# A nanobody against a Commensalibacter WG repeat protein

The target is a WG repeat protein from Commensalibacter: MKISYIVACLMVGFTMSNTVLAQPNYVSPAAPNSNQVGTTITKVDKQGYIFNSSGVCIARIDKNGNIFDGNIRNLGRIYKNGYSYNAKNDNLGHVDKKGNIFTDYNVLLGKVDKNGEVYNSNNVKVGQVDKSRKPTALFLLLPESSLFSQ

The starting nanobody, numbered sequentially like the target: QVQLVETGGGLVQAGGSLRLSCAASGSTFSSYIMGWFRQAPGKEREFVATINWSGTNTYYADSVKGRFTISRDNGKNMVYLQMHSLKPEDTAIYYCAAIDPSGGFGFYIKYYWGQGTQVTVSS

The two are predicted to dock like this:
Amino acid sequence: MKISYIVACLMVGFTMSNTVLAQPNYVSPAAPNSNQVGTTITKVDKQGYIFNSSGVCIARIDKNGNIFDGNIRNLGRIYKNGYSYNAKNDNLGHVDKKGNIFTDYNVLLGKVDKNGEVYNSNNVKVGQVDKSRKPTALFLLLPESSLFSQ
Amino acid sequence: QVQLVETGGGLVQAGGSLRLSCAASGSTFSSYIMGWFRQAPGKEREFVATINWSGTNTYYADSVKGRFTISRDNGKNMVYLQMHSLKPEDTAIYYCAAIDPSGGFGFYIKYYWGQGTQVTVSS
Repeated sequence: MKISYIVACLMVGFTMSNTVLAQPNYVSPAAPNSNQVGTTITKVDKQGYIFNSSGVCIARIDKNGNIFDGNIRNLGRIYKNGYSYNAKNDNLGHVDKKGNIFTDYNVLLGKVDKNGEVYNSNNVKVGQVDKSRKPTALFLLLPESSLFSQ
Repeated sequence: QVQLVETGGGLVQAGGSLRLSCAASGSTFSSYIMGWFRQAPGKEREFVATINWSGTNTYYADSVKGRFTISRDNGKNMVYLQMHSLKPEDTAIYYCAAIDPSGGFGFYIKYYWGQGTQVTVSS
């Protein structure tokens, strides 16, 4: 098993209240079928690690805004101007300076507030991004499942 | 798997008003973001207005703010665009759209489009 980015994501599976400190853990791709590991993104942390609704780290963002999955497949790019693109360079949408989140056709999908909390267009909270990474909020509102499934 | 049919287009004088209607049939209308788009000859389709599931959150293109109002009636599966103070530059084919942010793949949004209705604003 080659694990350079998967090791970096292993911290997601533990909390301080239940933690065996320094335990070497891997994200299991063969988790029991009670929870299919989904690609619905609910969190992006300060370091650019991307987590699904089960708390599993499924991707990361490098310092240049490139998004990689656990197999080091480039999934797209996020620019500091708020625009994001997939690996084929198609426009996926953008986040404006007020935190409004739009599709590639400028349809309002939702918003991200000053604390990085992400809401859909019905004002239902769908997750959280680090406040320094508000452009990543778009990916919490896009359909993403097929790009992350193995 | 929603079908959309626009009505209410026509010819109107500048400064006039027109109301477009969009009837939805098929699967769950109430789960879609609904919108209006328009396309003038030789131009790309552009955003006009959107409205969320419950009708409580609307957003407008700057070019139509204060003149156009989007609304929806989930009991009748209808979306409306009330247009006031119409200008010749509003001339276009107007399309109703249903947007399912969960109904795509690979980060692509699934859009369902109507056939369009022509609006012509004479000077």

All structures here are computed models, and the binding outcomes are predicted from them rather than measured.

## The CDR3 loop

With Y111->N, the binder is predicted to hold the target more loosely than the starting design, our baseline. Binder Y111 hydrogen-bonds to target T103 and D104 and rests against target Y105. Asparagine is probably too short to do both jobs, though the variant cannot be placed reliably on the target.

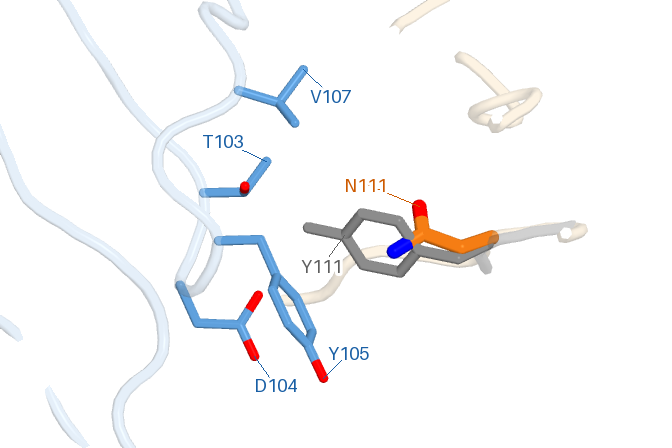
Y111->N overlaid on the baseline pose near target T103, D104 and Y105, with the old side chain gray, the new one orange and target residues blue. Each close-up shows one of several predicted models, with close polar atoms joined by dashes; the discussion ignores those that don't recur across predictions.

Given P101->A/I109->T, the variant is expected to fall short of the baseline. Binder I109 lies against target T103, L142 and P143, while P101 grazes the same largely nonpolar patch. No dependable pose emerges. A smaller, polar threonine may suit that patch poorly, but the lost proline could also matter.

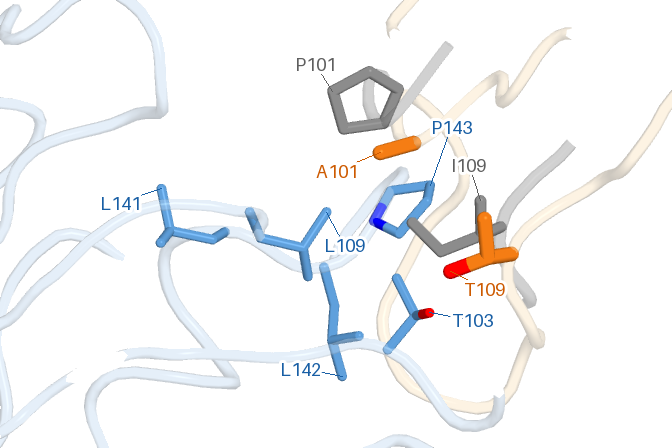
P101->A/I109->T beside target T103, L109, L141, L142 and P143.

## CDR2 and its neighbouring loops

Carrying N52->W/F105->N, the binder is predicted to attach more firmly, and this becomes the baseline. Binder N52 reached only target S121 and N122. The tryptophan hydrogen-bonds to the target L108 backbone and spreads over L108, G110, K111, N120, S121 and N123. Binder position 105 makes little contact either way, so the broad indole is the likelier contributor, although this pair cannot establish that.

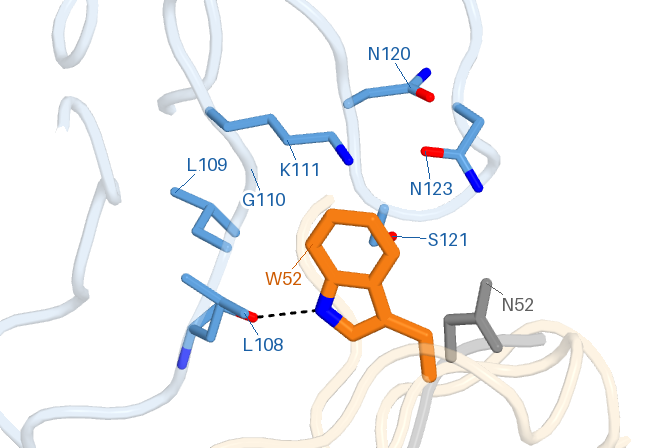
N52->W among target L108 to K111, N120, S121 and N123.

The predicted consequence of I33->L/Y111->G is greatly weakened binding. Binder I33, in CDR1, touches target V107, L109 and S121, and leucine branches differently. Glycine removes binder Y111's ring and hydroxyl altogether, plausibly the greater loss, but there is no trustworthy pose to check.

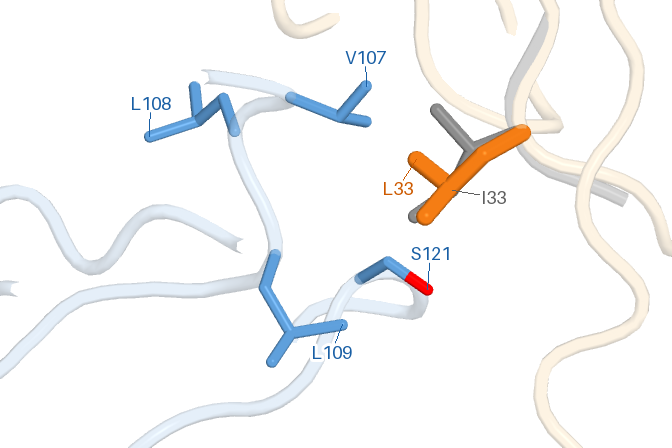
I33->L overlaid on the baseline pose near target V107, L108, L109 and S121.

Y108->R/I109->G in the binder is expected to lower affinity sharply. Binder Y108 hydrogen-bonds to target N86 and D90, and I109 covers target T103, L109, L142 and P143. The variant's placement is uncertain, but glycine would presumably leave that hydrophobic patch uncovered.

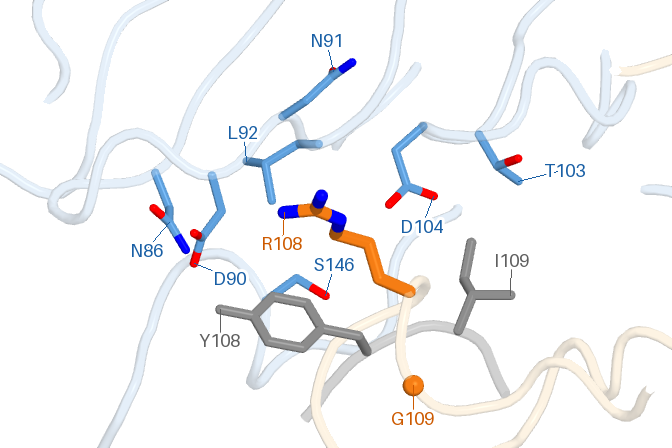
Y108->R/I109->G overlaid on the baseline pose near target N86, D90, T103 and S146.

Frankly, W52->N/I99->D looks like a large step backward in the predictions, with no settled pose. It gives up the indole and puts a carboxylate where binder I99 meets target V107. Burying a charge against valine is usually costly, so either substitution could be responsible.

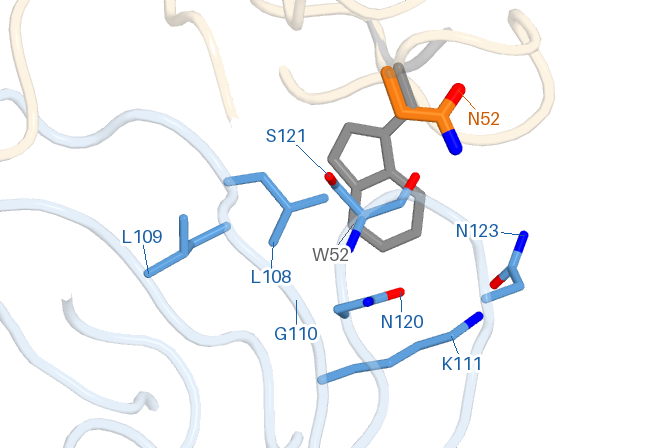
W52->N overlaid on the baseline pose near target L108, G110, S121 and N123.

With W53->Q, the modelled binder holds the target far more tightly and becomes the baseline. Binder W53 only brushed target N122, whereas glutamine sits against target S121 and hydrogen-bonds to it. This polar target loop seems to prefer a flexible partner for S121 to a bulky, mostly unused ring.

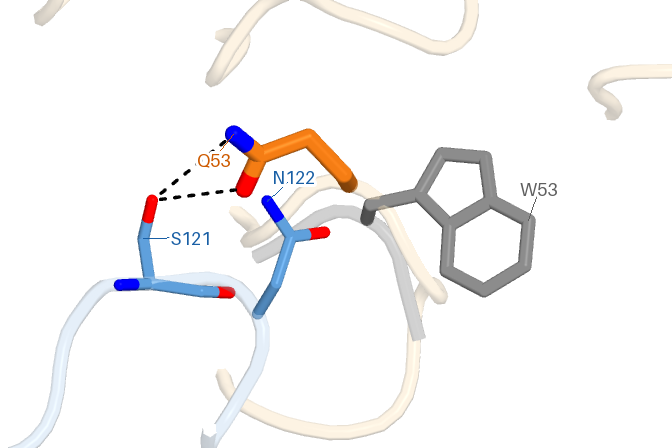
W53->Q beside target S121 and N122.

Given W52->N/G104->F, the variant is expected to fall far below the baseline. Asparagine retreats to target S121, abandoning the L108 backbone and the surface around it, and binder Q53 also loses its packing against S121. Binder position 104 has no consistent contact before or after, which points toward the missing tryptophan.

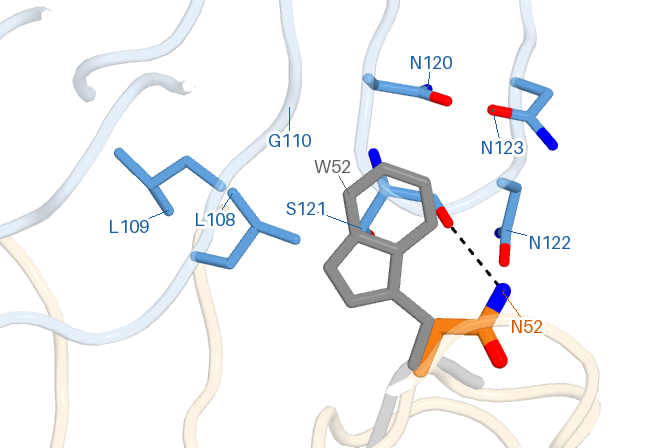
W52->N near target L108 to G110 and N120 to N123.

## The CDR3 aromatics and the flanks of CDR2

Carrying Y108->F, the binder is predicted to attach about as firmly as before, so the baseline keeps tyrosine. The hydrogen bond to target D90 goes, and the ring leans on target L92 instead. The hydroxyl appears dispensable, perhaps because the new packing compensates.

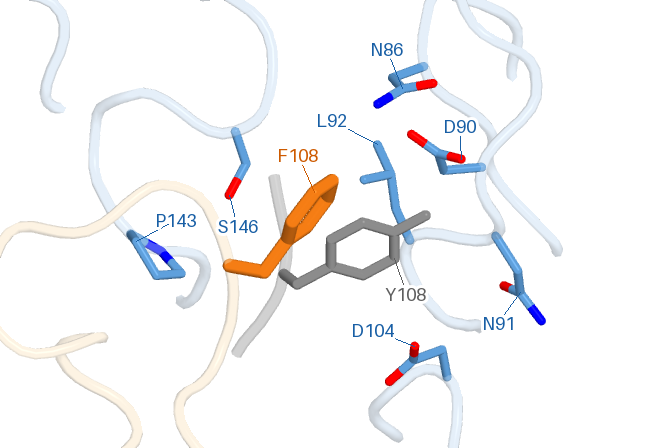
Y108->F near target N86, D90 and L92.

The computed consequence of T50->V/F107->L is much weaker binding. Binder T50 skims target V107 and L108, while binder F107 rests on target S145 and S149. The variant has no reliable pose, and these modest contacts do not explain so large a loss.

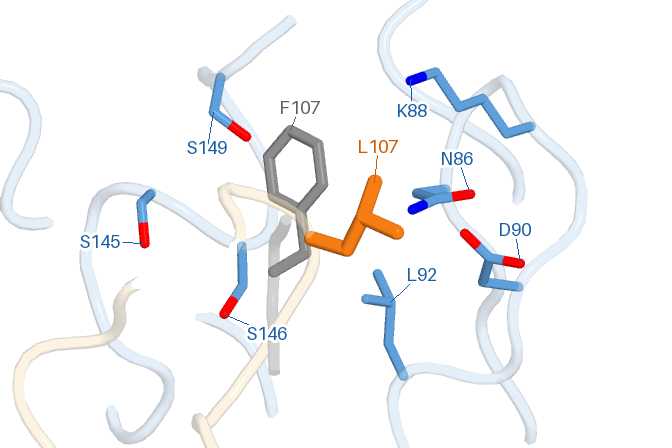
F107->L near target L92, S145, S146 and S149.

Y59->W/N105->Y in the binder is expected to raise affinity, and both substitutions enter the baseline. Binder W59 keeps the tyrosine's contacts with target F102 and L108 and extends to N100. Binder position 105 still finds no steady partner, so the larger ring at 59 is the plausible, though unisolated, source of the gain.

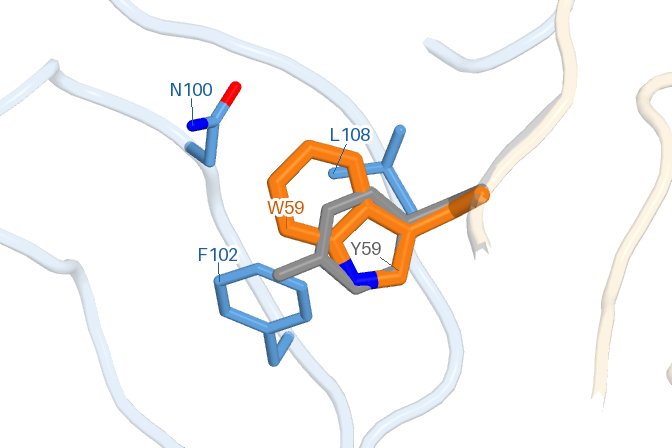
Y59->W against target N100, F102 and L108.

P101->A/F107->I looks like a step backward in predicted binding. Binder F107 packed against target S145 and hydrogen-bonded to it through its own backbone, but isoleucine scarcely reaches it. Binder A101 stays as peripheral as the proline, though it may leave CDR3 more flexible.

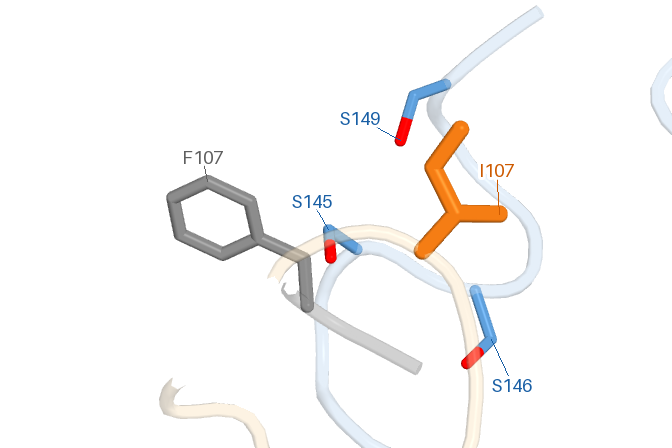
F107->I near target S145, S146 and S149.

With T50->R/Y111->H, the binder is predicted to hold far more loosely, and its position becomes uncertain. Binder T50 sits against target V107, where a long, charged arginine probably fits badly. Histidine may also fail to reproduce binder Y111's hydrogen bonds to target T103 and D104.

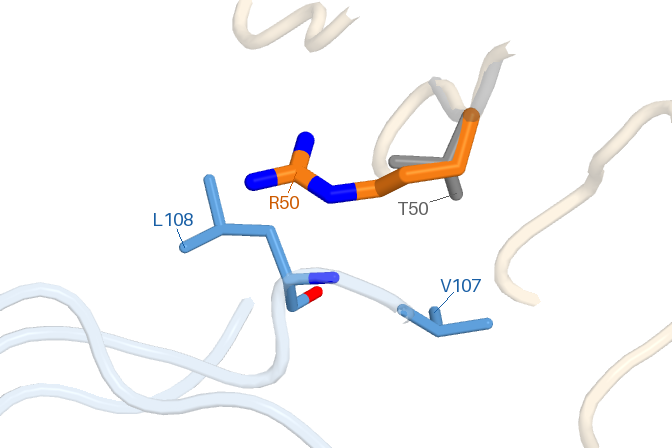
T50->R overlaid on the baseline pose beside target V107 and L108.

## The middle of CDR2 and CDR3

Given W52->Y/I109->H, the variant is expected to trail the baseline. Tyrosine moves the hydrogen bond from the backbone of target L108 to that of G110. Histidine keeps the isoleucine's partners and adds a bond to the target L141 backbone. However, binder Q53, W59 and F107 each lose a contact, suggesting that the new residues fit at the expense of the wider interface.

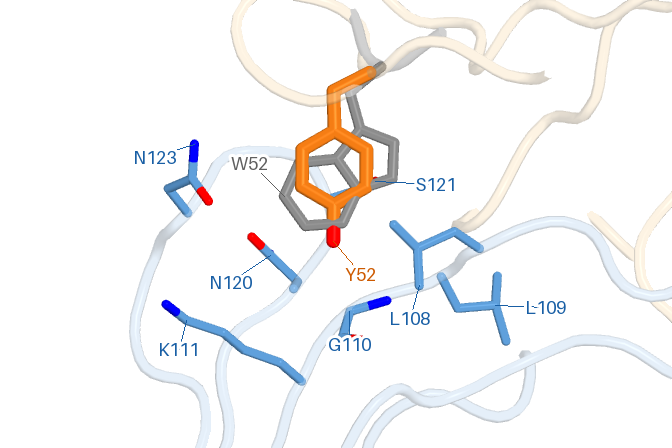
W52->Y among target L108, L109, G110, S121 and N123.

Carrying I99->V/F107->I, the binder is predicted to attach with about equal firmness, and the baseline stays as it is. Valine preserves the nonpolar contact with target V107, while binder position 107 shifts its packing and backbone hydrogen bond from target S145 to S146. Isoleucine can apparently be tolerated there, which casts suspicion on the lost proline in P101->A/F107->I.

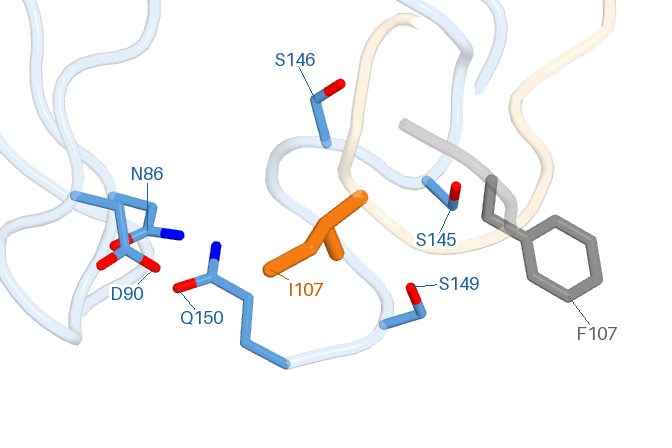
F107->I near target S145, S146 and S149, with the baseline binder overlaid on the variant's pose.

The predicted consequence of W52->N alone is much weaker binding. Asparagine again reaches only target S121, losing L108, G110 and N123, and binder I33 and Q53 stop packing against S121. This isolates the tryptophan's importance: it seems both to cover the surface and to seat its neighbours.

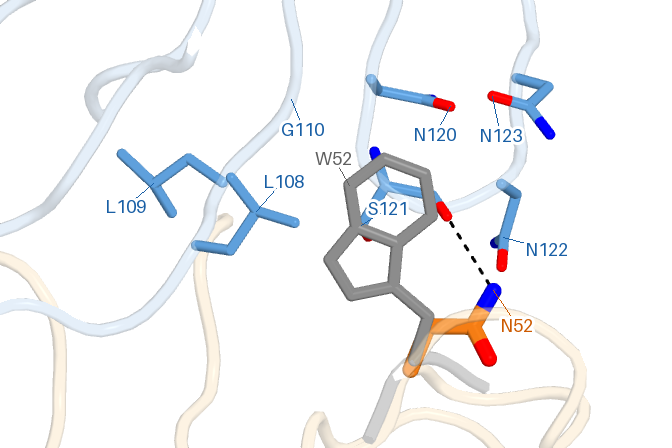
W52->N near target L108, G110, S121 and N123.

P101->N/F107->W in the binder is expected to lower affinity. Asparagine hydrogen-bonds to the target L141 backbone and rests on P143, while the ring at binder position 107 leaves target S145 for a hydrophobic cluster of L75, L92, F139, L142 and L147. These contacts look favourable and do not account for the loss. Once more, removing the proline may cost the loop its shape.

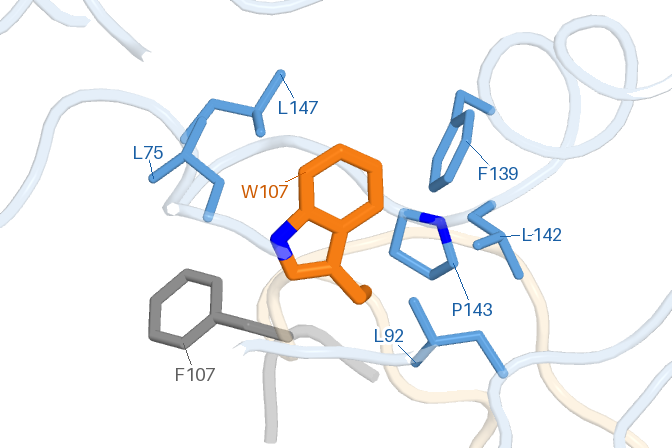
F107->W among target L75, L92, F139, L142 and L147, with the baseline binder overlaid on the variant's pose.

Q53->T/Y108->Q looks like a large step backward in modelled binding. The shorter threonine hydrogen-bonds to target N122 but gives up the glutamine's hold on S121. Binder Q108 loses the tyrosine's contact with target S146 and only grazes N86, D90, L92 and P143, and neighbouring binder F107 comes away from target S145. Both loops are disturbed, so the cost cannot be assigned to either substitution alone.

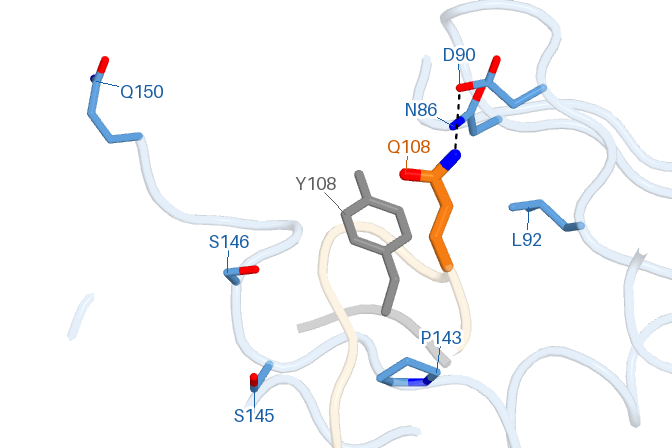
Y108->Q near target N86, D90, L92, P143 and S146.

## The whole interface

The best design carries N52->W/W53->Q/Y59->W/F105->Y and is predicted to bind far better than the start, with a confidently modelled interface.

Its sequence is: QVQLVETGGGLVQAGGSLRLSCAASGSTFSSYIMGWFRQAPGKEREFVATIWQSGTNTWYADSVKGRFTISRDNGKNMVYLQMHSLKPEDTAIYYCAAIDPSGGYGFYIKYYWGQGTQVTVSS

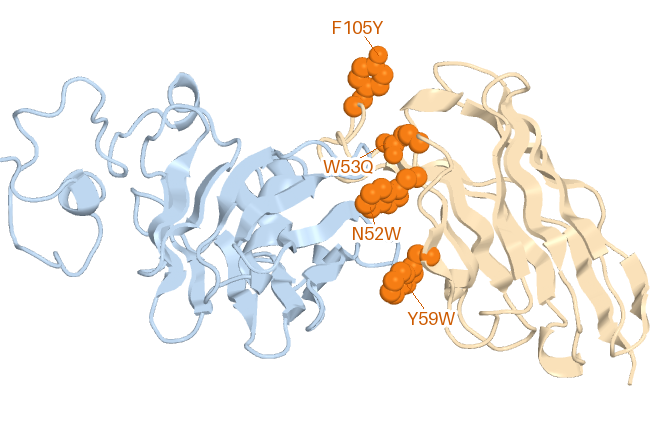
The final complex, with the target pale blue, the binder pale orange and the side chains that differ from the start as orange spheres.

In CDR2, the predictions most clearly favor tryptophan at binder position 52, spanning from target L108 to the S121 loop, and glutamine at 53, hydrogen-bonding to S121. Each is supported by a single substitution. Tryptophan at 59, over target F102 and L108, probably helps too, whereas binder position 105 has no evident contact role.

Around target V107, the models favor uncharged packing from binder F37, F47, T50 and an aliphatic residue at 99. In CDR3 they favor tyrosine at 111 against target T103, D104 and Y105, isoleucine at 109 on the target L142 and P143 patch, and probably proline at 101. There is some latitude at binder 108, where phenylalanine matches tyrosine, and at 107, where isoleucine is tolerated alongside V99.

The clearest thing to avoid is a short asparagine in place of the ring at binder 52 or 111. Paired substitutions also argue, less directly, against a charge beside target V107 and against a small or polar residue at binder 109. Added contacts alone do not ensure better predicted binding, particularly when existing ones are given up to make them.